Sequence variation in a nanobody designed against a TerB family protein

The target is a TerB family tellurite resistance protein from Bacteroidales.

Target sequence: MDALVKSQFLCLYCMVLADGIIDALEMEKLYKIGTEQYGLTQAEITSAVRDAGTSFIFPESLPDKIRLLMNLAEIALADNDIDPTEKALMRKYIIKMGFLESNADGISDFIFSAVQNHLTLEQVLNSISNN

Starting nanobody, numbered sequentially along the chain: EVQLVESGGGLVQAGGSLRLSCAASGSTSKRSLMRWYRQAPGKQRELVASIFSNGSTNYVDSVKGRFTISRDNAENTLYLQMNSLKPEDTAVYYCWDFIMTEYAESYWGQGTQVTVSS

Structure prediction before any mutation:
């Protein structure tokens, strides 16, 4: 498995674990994202989660950052509620991706709002293209 | 830098209508998310309505069915059509823009007063 793909998937898994309780809806979202977006098998997903604790590698391009942030938000919103630990983790990932800390709350709000309104990645990326 | 200028506020009787406008100038960057907020005297500013660049909308429950947010991309203008106005809708209404780039920028307008008399 590509190191960048594994790292992004482990970020998603950390969101599932954020409150210390594995939620079935969040795990279902995790497997769906892994199979449909990353082309992973269930065996590859199981192997990746067993390797938790490896160092994280974050995407460099804005489109890839947005993809990861939207997937993180999809998992956090699996039961239509965001707990404080998931919100804090989202903020931390935004900063680790290289965004300014002063912008982290605005970015988080934008991403969660987009996912809550069922925007696709393509729709979101169209909204951020410099025209 | 973006400047937002609201207009269309005023005094109206309960049951009446107003249409707020918010003109954006300065940057030609695509707006990612636009909102109307309102602030009644002695209260915190609250979200009223949101619209994404793709046209998706959201409303706070208290205005659903009465208010309509819309935009005109060609004119860089955000609108709020307010129908069946009630005295509790009295507030200063603010438009707000968010532009998602690597720098993530947000902008506020100066506000326009809406007063609904009973």
């Amino acid at each position: 498995m590509d190191a960048l793909v594994k790292s992004q998937f482990l970020c998603l898994y950390c969101m599932v674990l954020a409150d210390g309780i594995i939620d079935a809806l969040e795990m279902e979202k995790l497997y769906k994202i892994g199979t449909e977006q990353y082309g992973l098998t269930q065996a590859e997903i199981t192997s990746a989660v067993r390797d938790a604790g490896t160092s994280f590698i974050f995407p460099e391009s804005l489109p890839d950052k947005i993809r990861l942030l939207m997937n993180l938000a999809e998992i956090a919103l699996a039961d239509n509620d965001i707990d404080p630990t998931e919100k804090a983790l989202m903020r931390k990932y935004i900063i680790k991706m290289g965004f300014l800390e002063s912008n982290a709350d605005g970015i988080s709000d934008f991403i969660f709002s987009a996912v809550q309104n069922h925007l696709t990645l393509e729709q979101v990326l169209n909204s951020i293209s410099n025209n | 830098e973006v400047q937002l200028v609201e207009s269309g506020g005023g005094l109206v009787q309960a049951g009446g209508s107003l249409r707020l406008s918010c003109a954006a100038s300065g940057s030609t960057s695509k707006r990612s998310l636009m909102r109307w907020y309102r602030q009644a005297p002695g209260k915190q500013r609250e979200l009223v309505a949101s619209i994404f660049s793709n046209g998706s909308t959201n409303y706070v429950d208290s205005v659903k069915g009465r208010f309509t947010i819309s935009r005109d991309n060609a004119e860089n203008t955000l609108y709020l059509q307010m129908n069946s106005l009630k005295p509790e809708d009295t507030a200063v209404y603010y438009c707000w823009d968010f532009i998602m780039t690597e720098y993530a920028e947000s902008y506020w307008g100066q506000g326009t007063q809406v007063t609904v008399s009973s």

All structures are computed, and the effect of each mutation is inferred from the predicted complex rather than measured.

The first mutant combines N54D and N58G in the binder's CDR2 and is predicted to bind more weakly than the starting design. Originally, N54 rests against target L119 and N58 forms a hydrogen bond with target N117. Aspartate would put a charge beside a hydrophobic residue, and glycine has no side chain to make the bond, so either could be responsible.

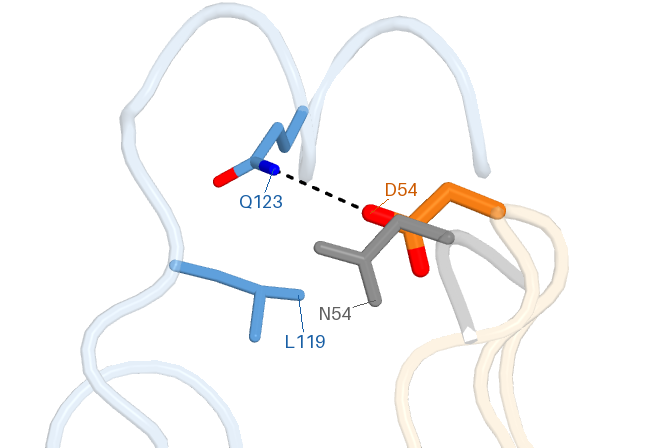
Binder mutation N54D near target L119 and Q123, with the old side chain in gray, the new one in orange and target residues in blue. Here and below, any dashes link polar atoms that lie close in one sampled model; the text follows the consensus of the predictions, so the two can differ.

With T28Q in CDR1 and T101L in CDR3, predicted affinity falls sharply. T28 has no consistent partner, and T101 only grazes target L62 and F99. The mutant cannot be placed reliably on the target, and these sparse contacts do not explain the loss.

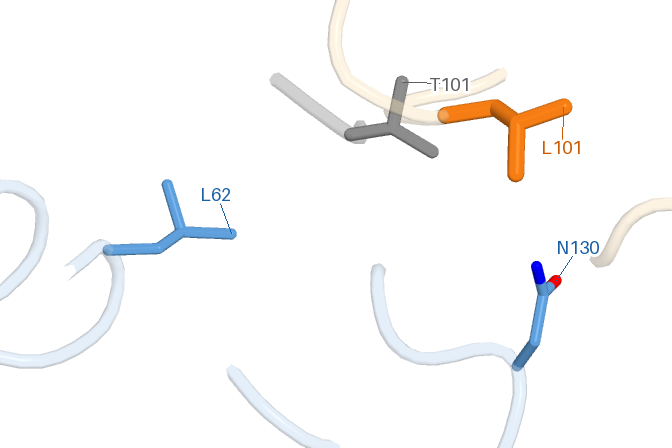
T101L beside target L62 and N130.

Pairing K30N in CDR1 with Y103L in CDR3 is predicted to be damaging. K30 lies along target N126 and S127 and hydrogen bonds to the N126 backbone, which the shorter asparagine may not reach. Binder Y103 bonds to target N103 through its backbone, as leucine could in principle, although the two effects are not separated here.

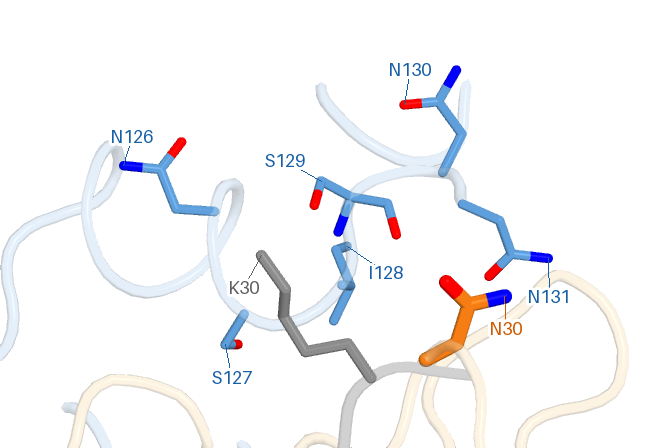
K30N alongside the target segment from N126 to N131.

Y103T alone is predicted to be tolerated, with essentially no change in affinity, and the starting design remains the running best. Threonine keeps the backbone hydrogen bond to target N103, which suggests that the aromatic ring is dispensable for this interaction.

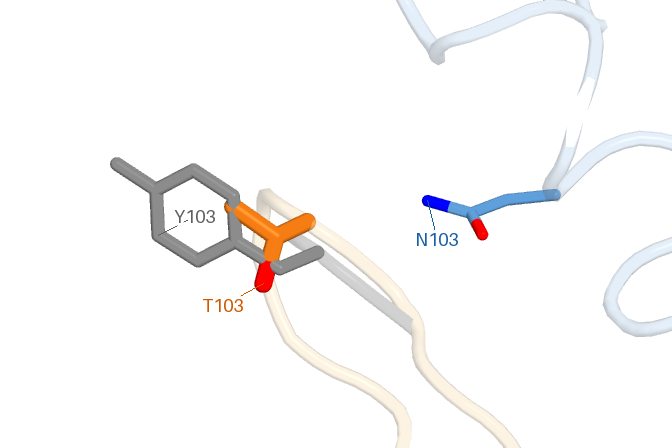
Binder Y103T next to target N103.

The CDR3 mutant carrying F98W and E102F is predicted to bind far more weakly. F98 sits against G106, I107 and F110 on a target helix, whereas E102 only brushes target L62 and F99. A glycine lets a ring approach a helix closely, and tryptophan may be too large for that fit, but no dependable model of the mutant complex is available to check this.

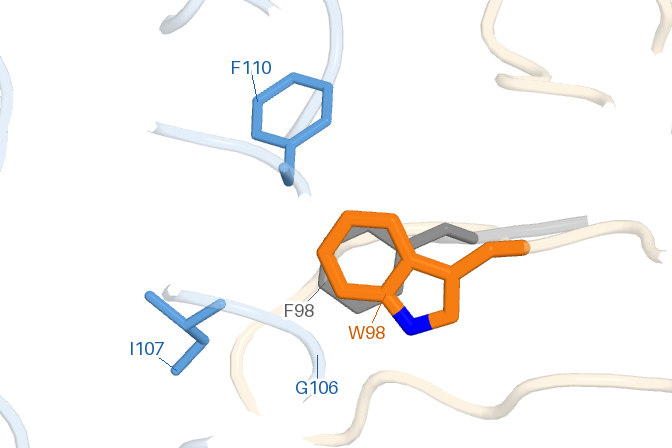
F98W with target G106, I107 and F110.

Predicted affinity falls when R31Q and L33W are introduced together in CDR1. R31 makes only marginal contact with target S127, while L33 leans on target F110. A bulky indole could crowd the other binder residues gathered around F110, though losing the arginine's charge may also matter.

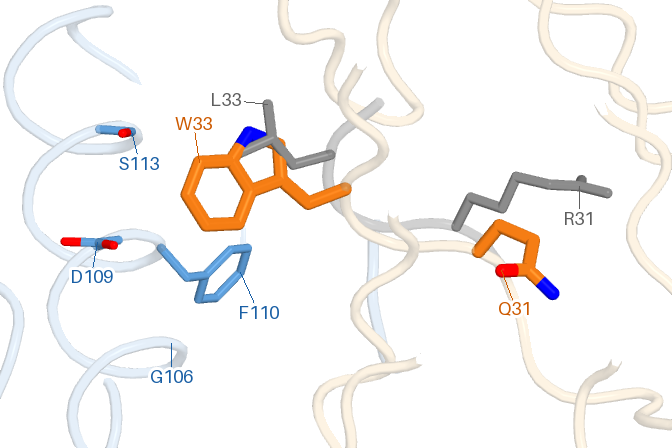
L33W and R31Q, shown with target G106, D109, F110 and S113.

The combination of R35Y in CDR1 and M100L in CDR3 is predicted to be severely damaging. R35 forms a salt bridge with target D109 and a hydrogen bond with target S113, and M100 nestles among target I66, F99, I107, F110 and I128. Tyrosine cannot supply the positive charge, and branched leucine may fit this hydrophobic pocket less well than flexible methionine.

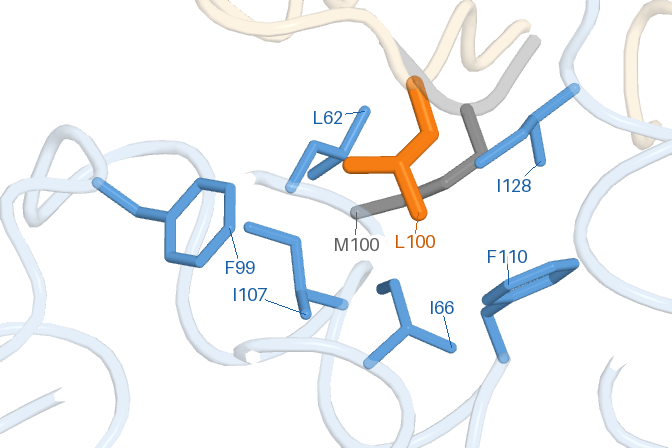
M100L among target I66, F99, I107, F110 and I128.

T57F in CDR2 together with M100Y lowers predicted affinity steeply. T57 is at the fringe of the interface, scarcely meeting target N117. Tyrosine at position 100 would bring a rigid ring and a polar hydroxyl into the nonpolar pocket, a plausible cause of the loss, although T57F cannot be excluded.

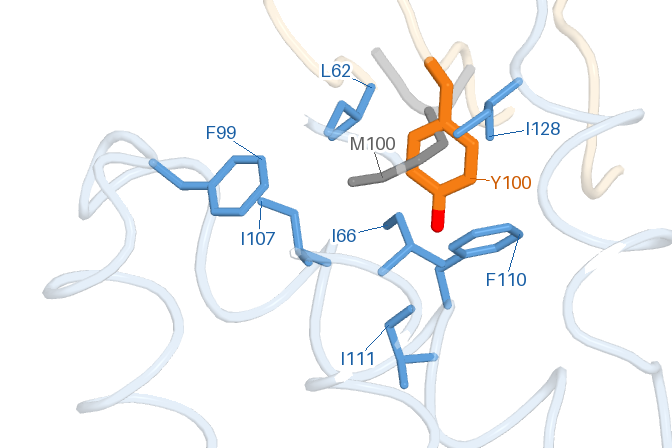
M100Y overlaid on the earlier design's pose, with target I66, F99, I107, F110, I111 and I128.

A mutant with L33I and R35Y is predicted to bind much more weakly. Isoleucine would reshape the contact with target F110, and tyrosine again removes the charge that pairs with target D109. Both mutants containing R35Y fare badly, which is consistent with an important salt bridge, but neither tests it alone.

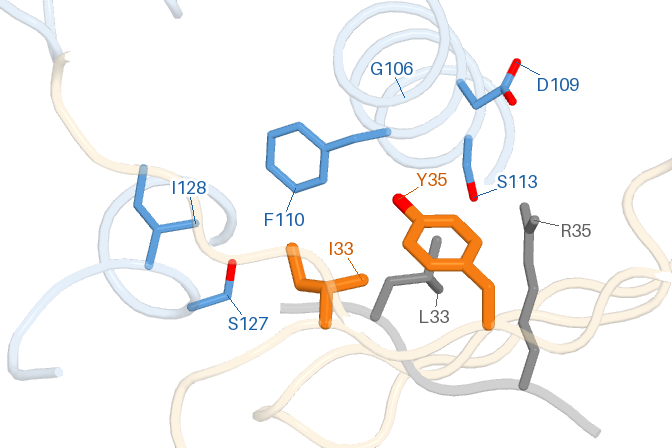
R35Y and L33I near target D109, F110 and S113.

Introducing F52H in CDR2 and W96K in CDR3 is predicted to be highly damaging. F52 covers a broad target patch made of F110, S113, A114, N117 and L119, while W96 just reaches target D109. The smaller, more polar histidine may cover this patch poorly, and any attraction between the new lysine and D109 appears insufficient to compensate.

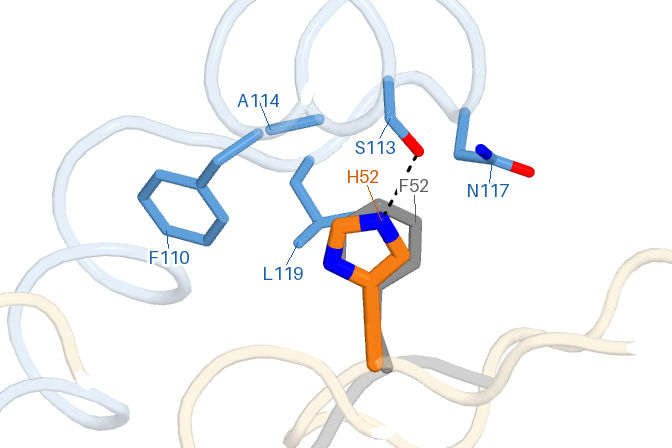
F52H against target F110, S113, A114, N117 and L119.

For F52Y combined with F98V, predicted affinity drops a long way. Both original phenylalanines contact the target helix that carries F110. Tyrosine adds a hydroxyl that may be hard to accommodate, and valine is probably too short to span target G106, I107 and F110. The mutant has no well-defined binding position from which to judge between them.

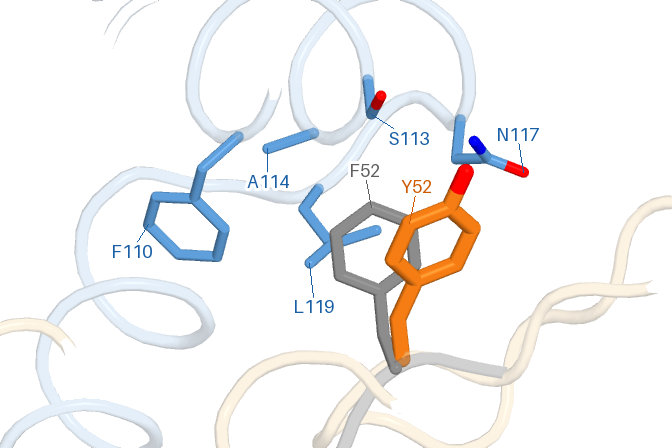
F52Y superimposed on the earlier design's pose, with target F110, S113, A114, N117 and L119.

The single CDR1 mutation S29L is predicted to be advantageous. Serine makes no lasting contact with the target, whereas leucine settles against target S129, near the end of the chain. The longer, nonpolar side chain probably extends the edge of the interface by covering surface that serine cannot reach. This mutant becomes the running best.

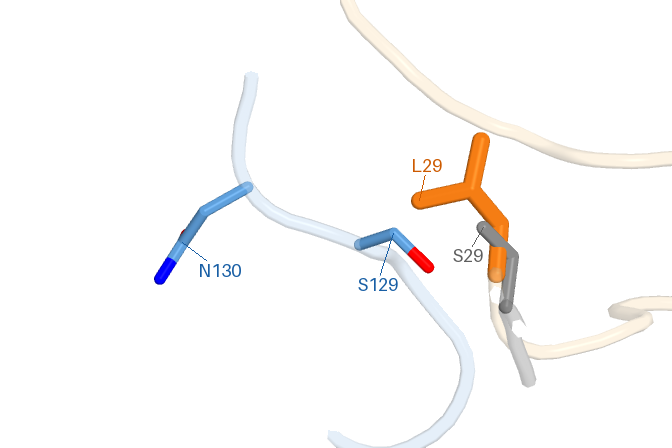
S29L beside target S129 and N130.

Adding S53K in CDR2 and M100V to this design makes predicted affinity fall markedly. S53 sits against target S127, where lysine may be too long. In the running best, M100 both fills its pocket and shares a main-chain hydrogen bond with target S129. Valine is hydrophobic but short and branched close to the backbone, so it may leave the pocket partly empty.

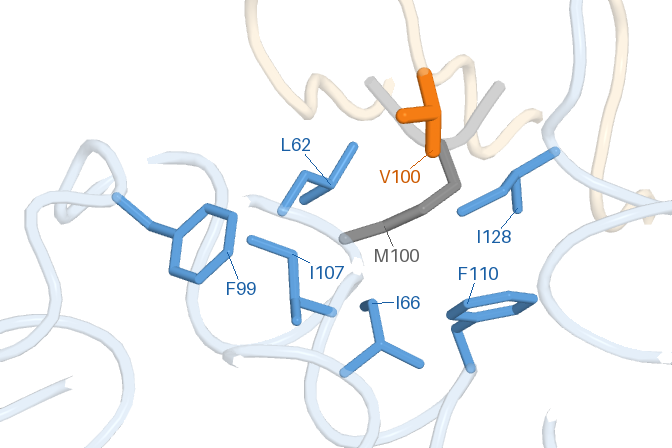
M100V surrounded by target I66, F99, I107, F110 and I128.

With Y103T and A104G in CDR3, the nanobody is predicted to bind more tightly. T103 preserves the backbone hydrogen bond to target N103. Before mutation, A104 also bonds to N103 through its backbone and touches target I107, yet glycine only skims both, so the contacts do not account for the gain. Since Y103T was neutral earlier, the benefit may come from A104G or from the pairing, perhaps through a more relaxed loop conformation. Both mutations are carried forward.

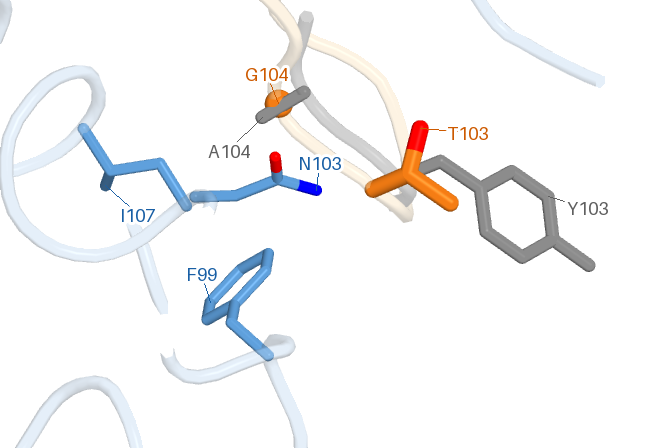
Binder Y103T and A104G with target F99, N103 and I107.

I99T and T103W, both in CDR3, are together predicted to be strongly damaging. Binder I99 lightly touches target S129, a contact that threonine loses, while tryptophan retains the backbone bond to target N103. Such small differences leave the size of the loss unexplained, although either side chain could affect how the loop is supported.

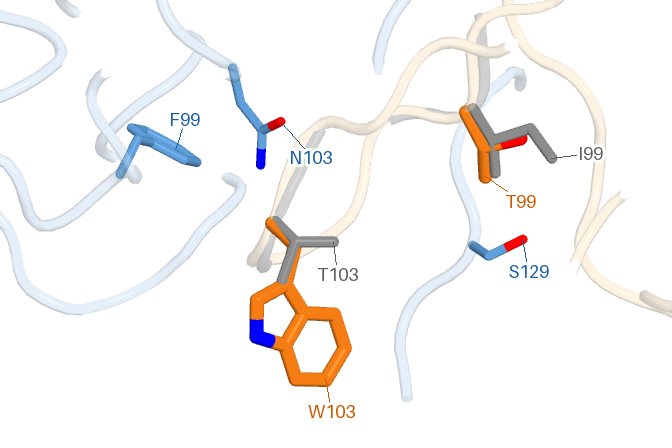
Binder T103W and I99T with target F99, N103 and S129.

Predicted affinity rises with S56T in CDR2 and W96F in CDR3. Serine hardly reaches target L119, but threonine, with its extra methyl group, rests against it. Phenylalanine meanwhile gives up the faint contact of W96 with target D109. Better coverage of L119 is a reasonable explanation, though neither mutation is tested separately. Both join the running best.

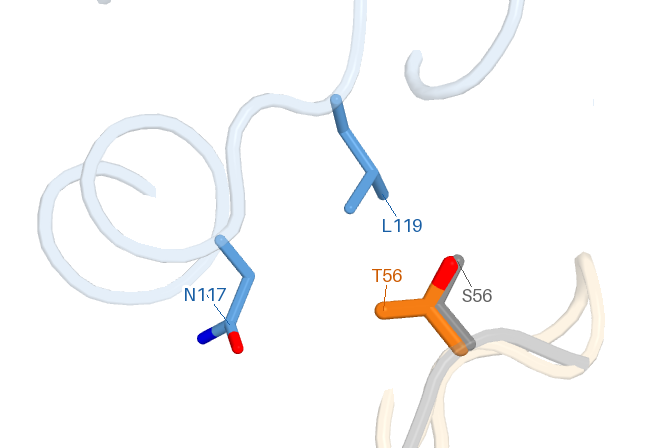
S56T near target N117 and L119.

F52R on its own is predicted to weaken binding greatly. The phenylalanine ring lies across target F110, S113, A114, N117 and L119, and with arginine in its place no convincing complex emerges. Together with the histidine and tyrosine mutants, this suggests that the patch prefers a nonpolar ring to a charged or more polar side chain.

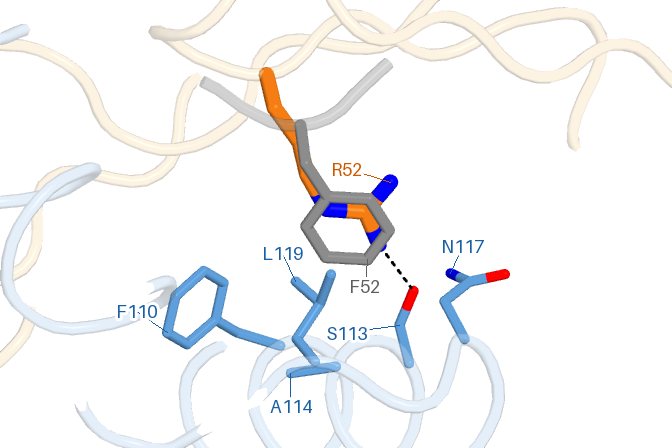
F52R facing target F110, S113, A114, N117 and L119.

The mutant bearing S53G and M100T is predicted to bind far more weakly than the running best. Glycine removes the side chain beside target S127, and threonine offers a short, polar group where methionine meets target F99, I107, F110 and I128. Every replacement of M100 accompanies a large loss, which points to a need for its length and flexibility, although each comes with a second mutation.

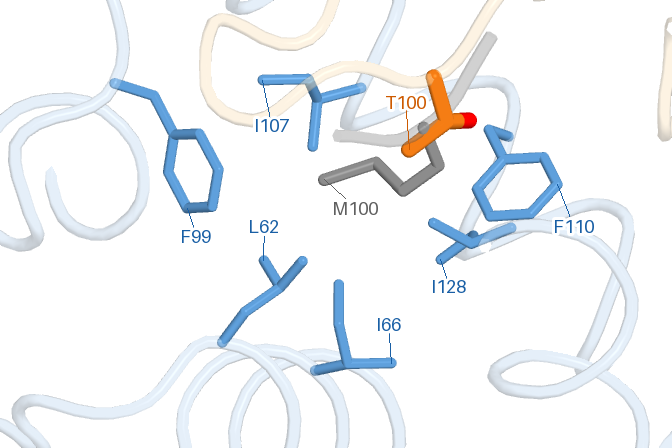
M100T among target F99, I107, F110 and I128.

The best design overall carries S29L, S56T, W96F, Y103T and A104G. It is predicted to bind much more tightly than the starting nanobody, and its interface is modelled with confidence.

Final sequence: EVQLVESGGGLVQAGGSLRLSCAASGSTLKRSLMRWYRQAPGKQRELVASIFSNGTTNYVDSVKGRFTISRDNAENTLYLQMNSLKPEDTAVYYCFDFIMTETGESYWGQGTQVTVSS

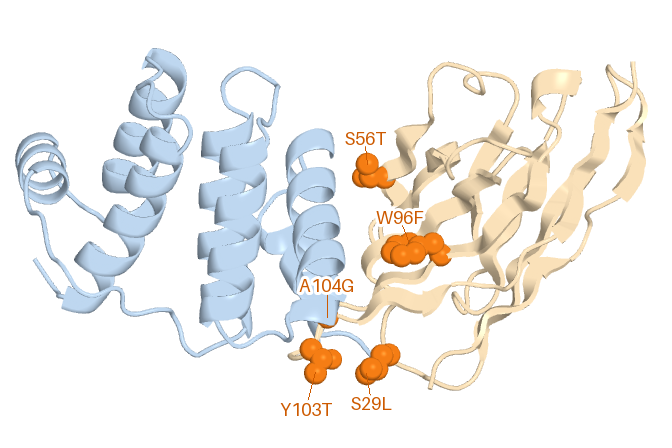
The final complex, with the target in pale blue, the binder in pale orange and the side chains that differ from the start as orange spheres.

Taken together, the predictions favor a binder that surrounds target F110 with well-fitted nonpolar side chains: leucine at binder position 33, phenylalanines at 52 and 98, and a flexible methionine at 100 reaching toward target F99, I107 and I128. Around this core they favor keeping the polar links, from binder R35 to target D109 and S113, from N58 to target N117, and from K30 and S32 to the target backbone at N126 and S127. The evidence is most direct for F52, since the other preferences rest on paired mutations or on contacts alone.

The predicted gains lie at the rim, with leucine at binder position 29 against target S129, threonine at 56 against target L119 in combination with F96, and glycine at 104 in combination with T103, whose contact runs through the backbone. The predictions argue against adding charge or polarity at 52, resizing the ring at 98, removing the positive charge at 35, or placing a short, branched or aromatic side chain at 100.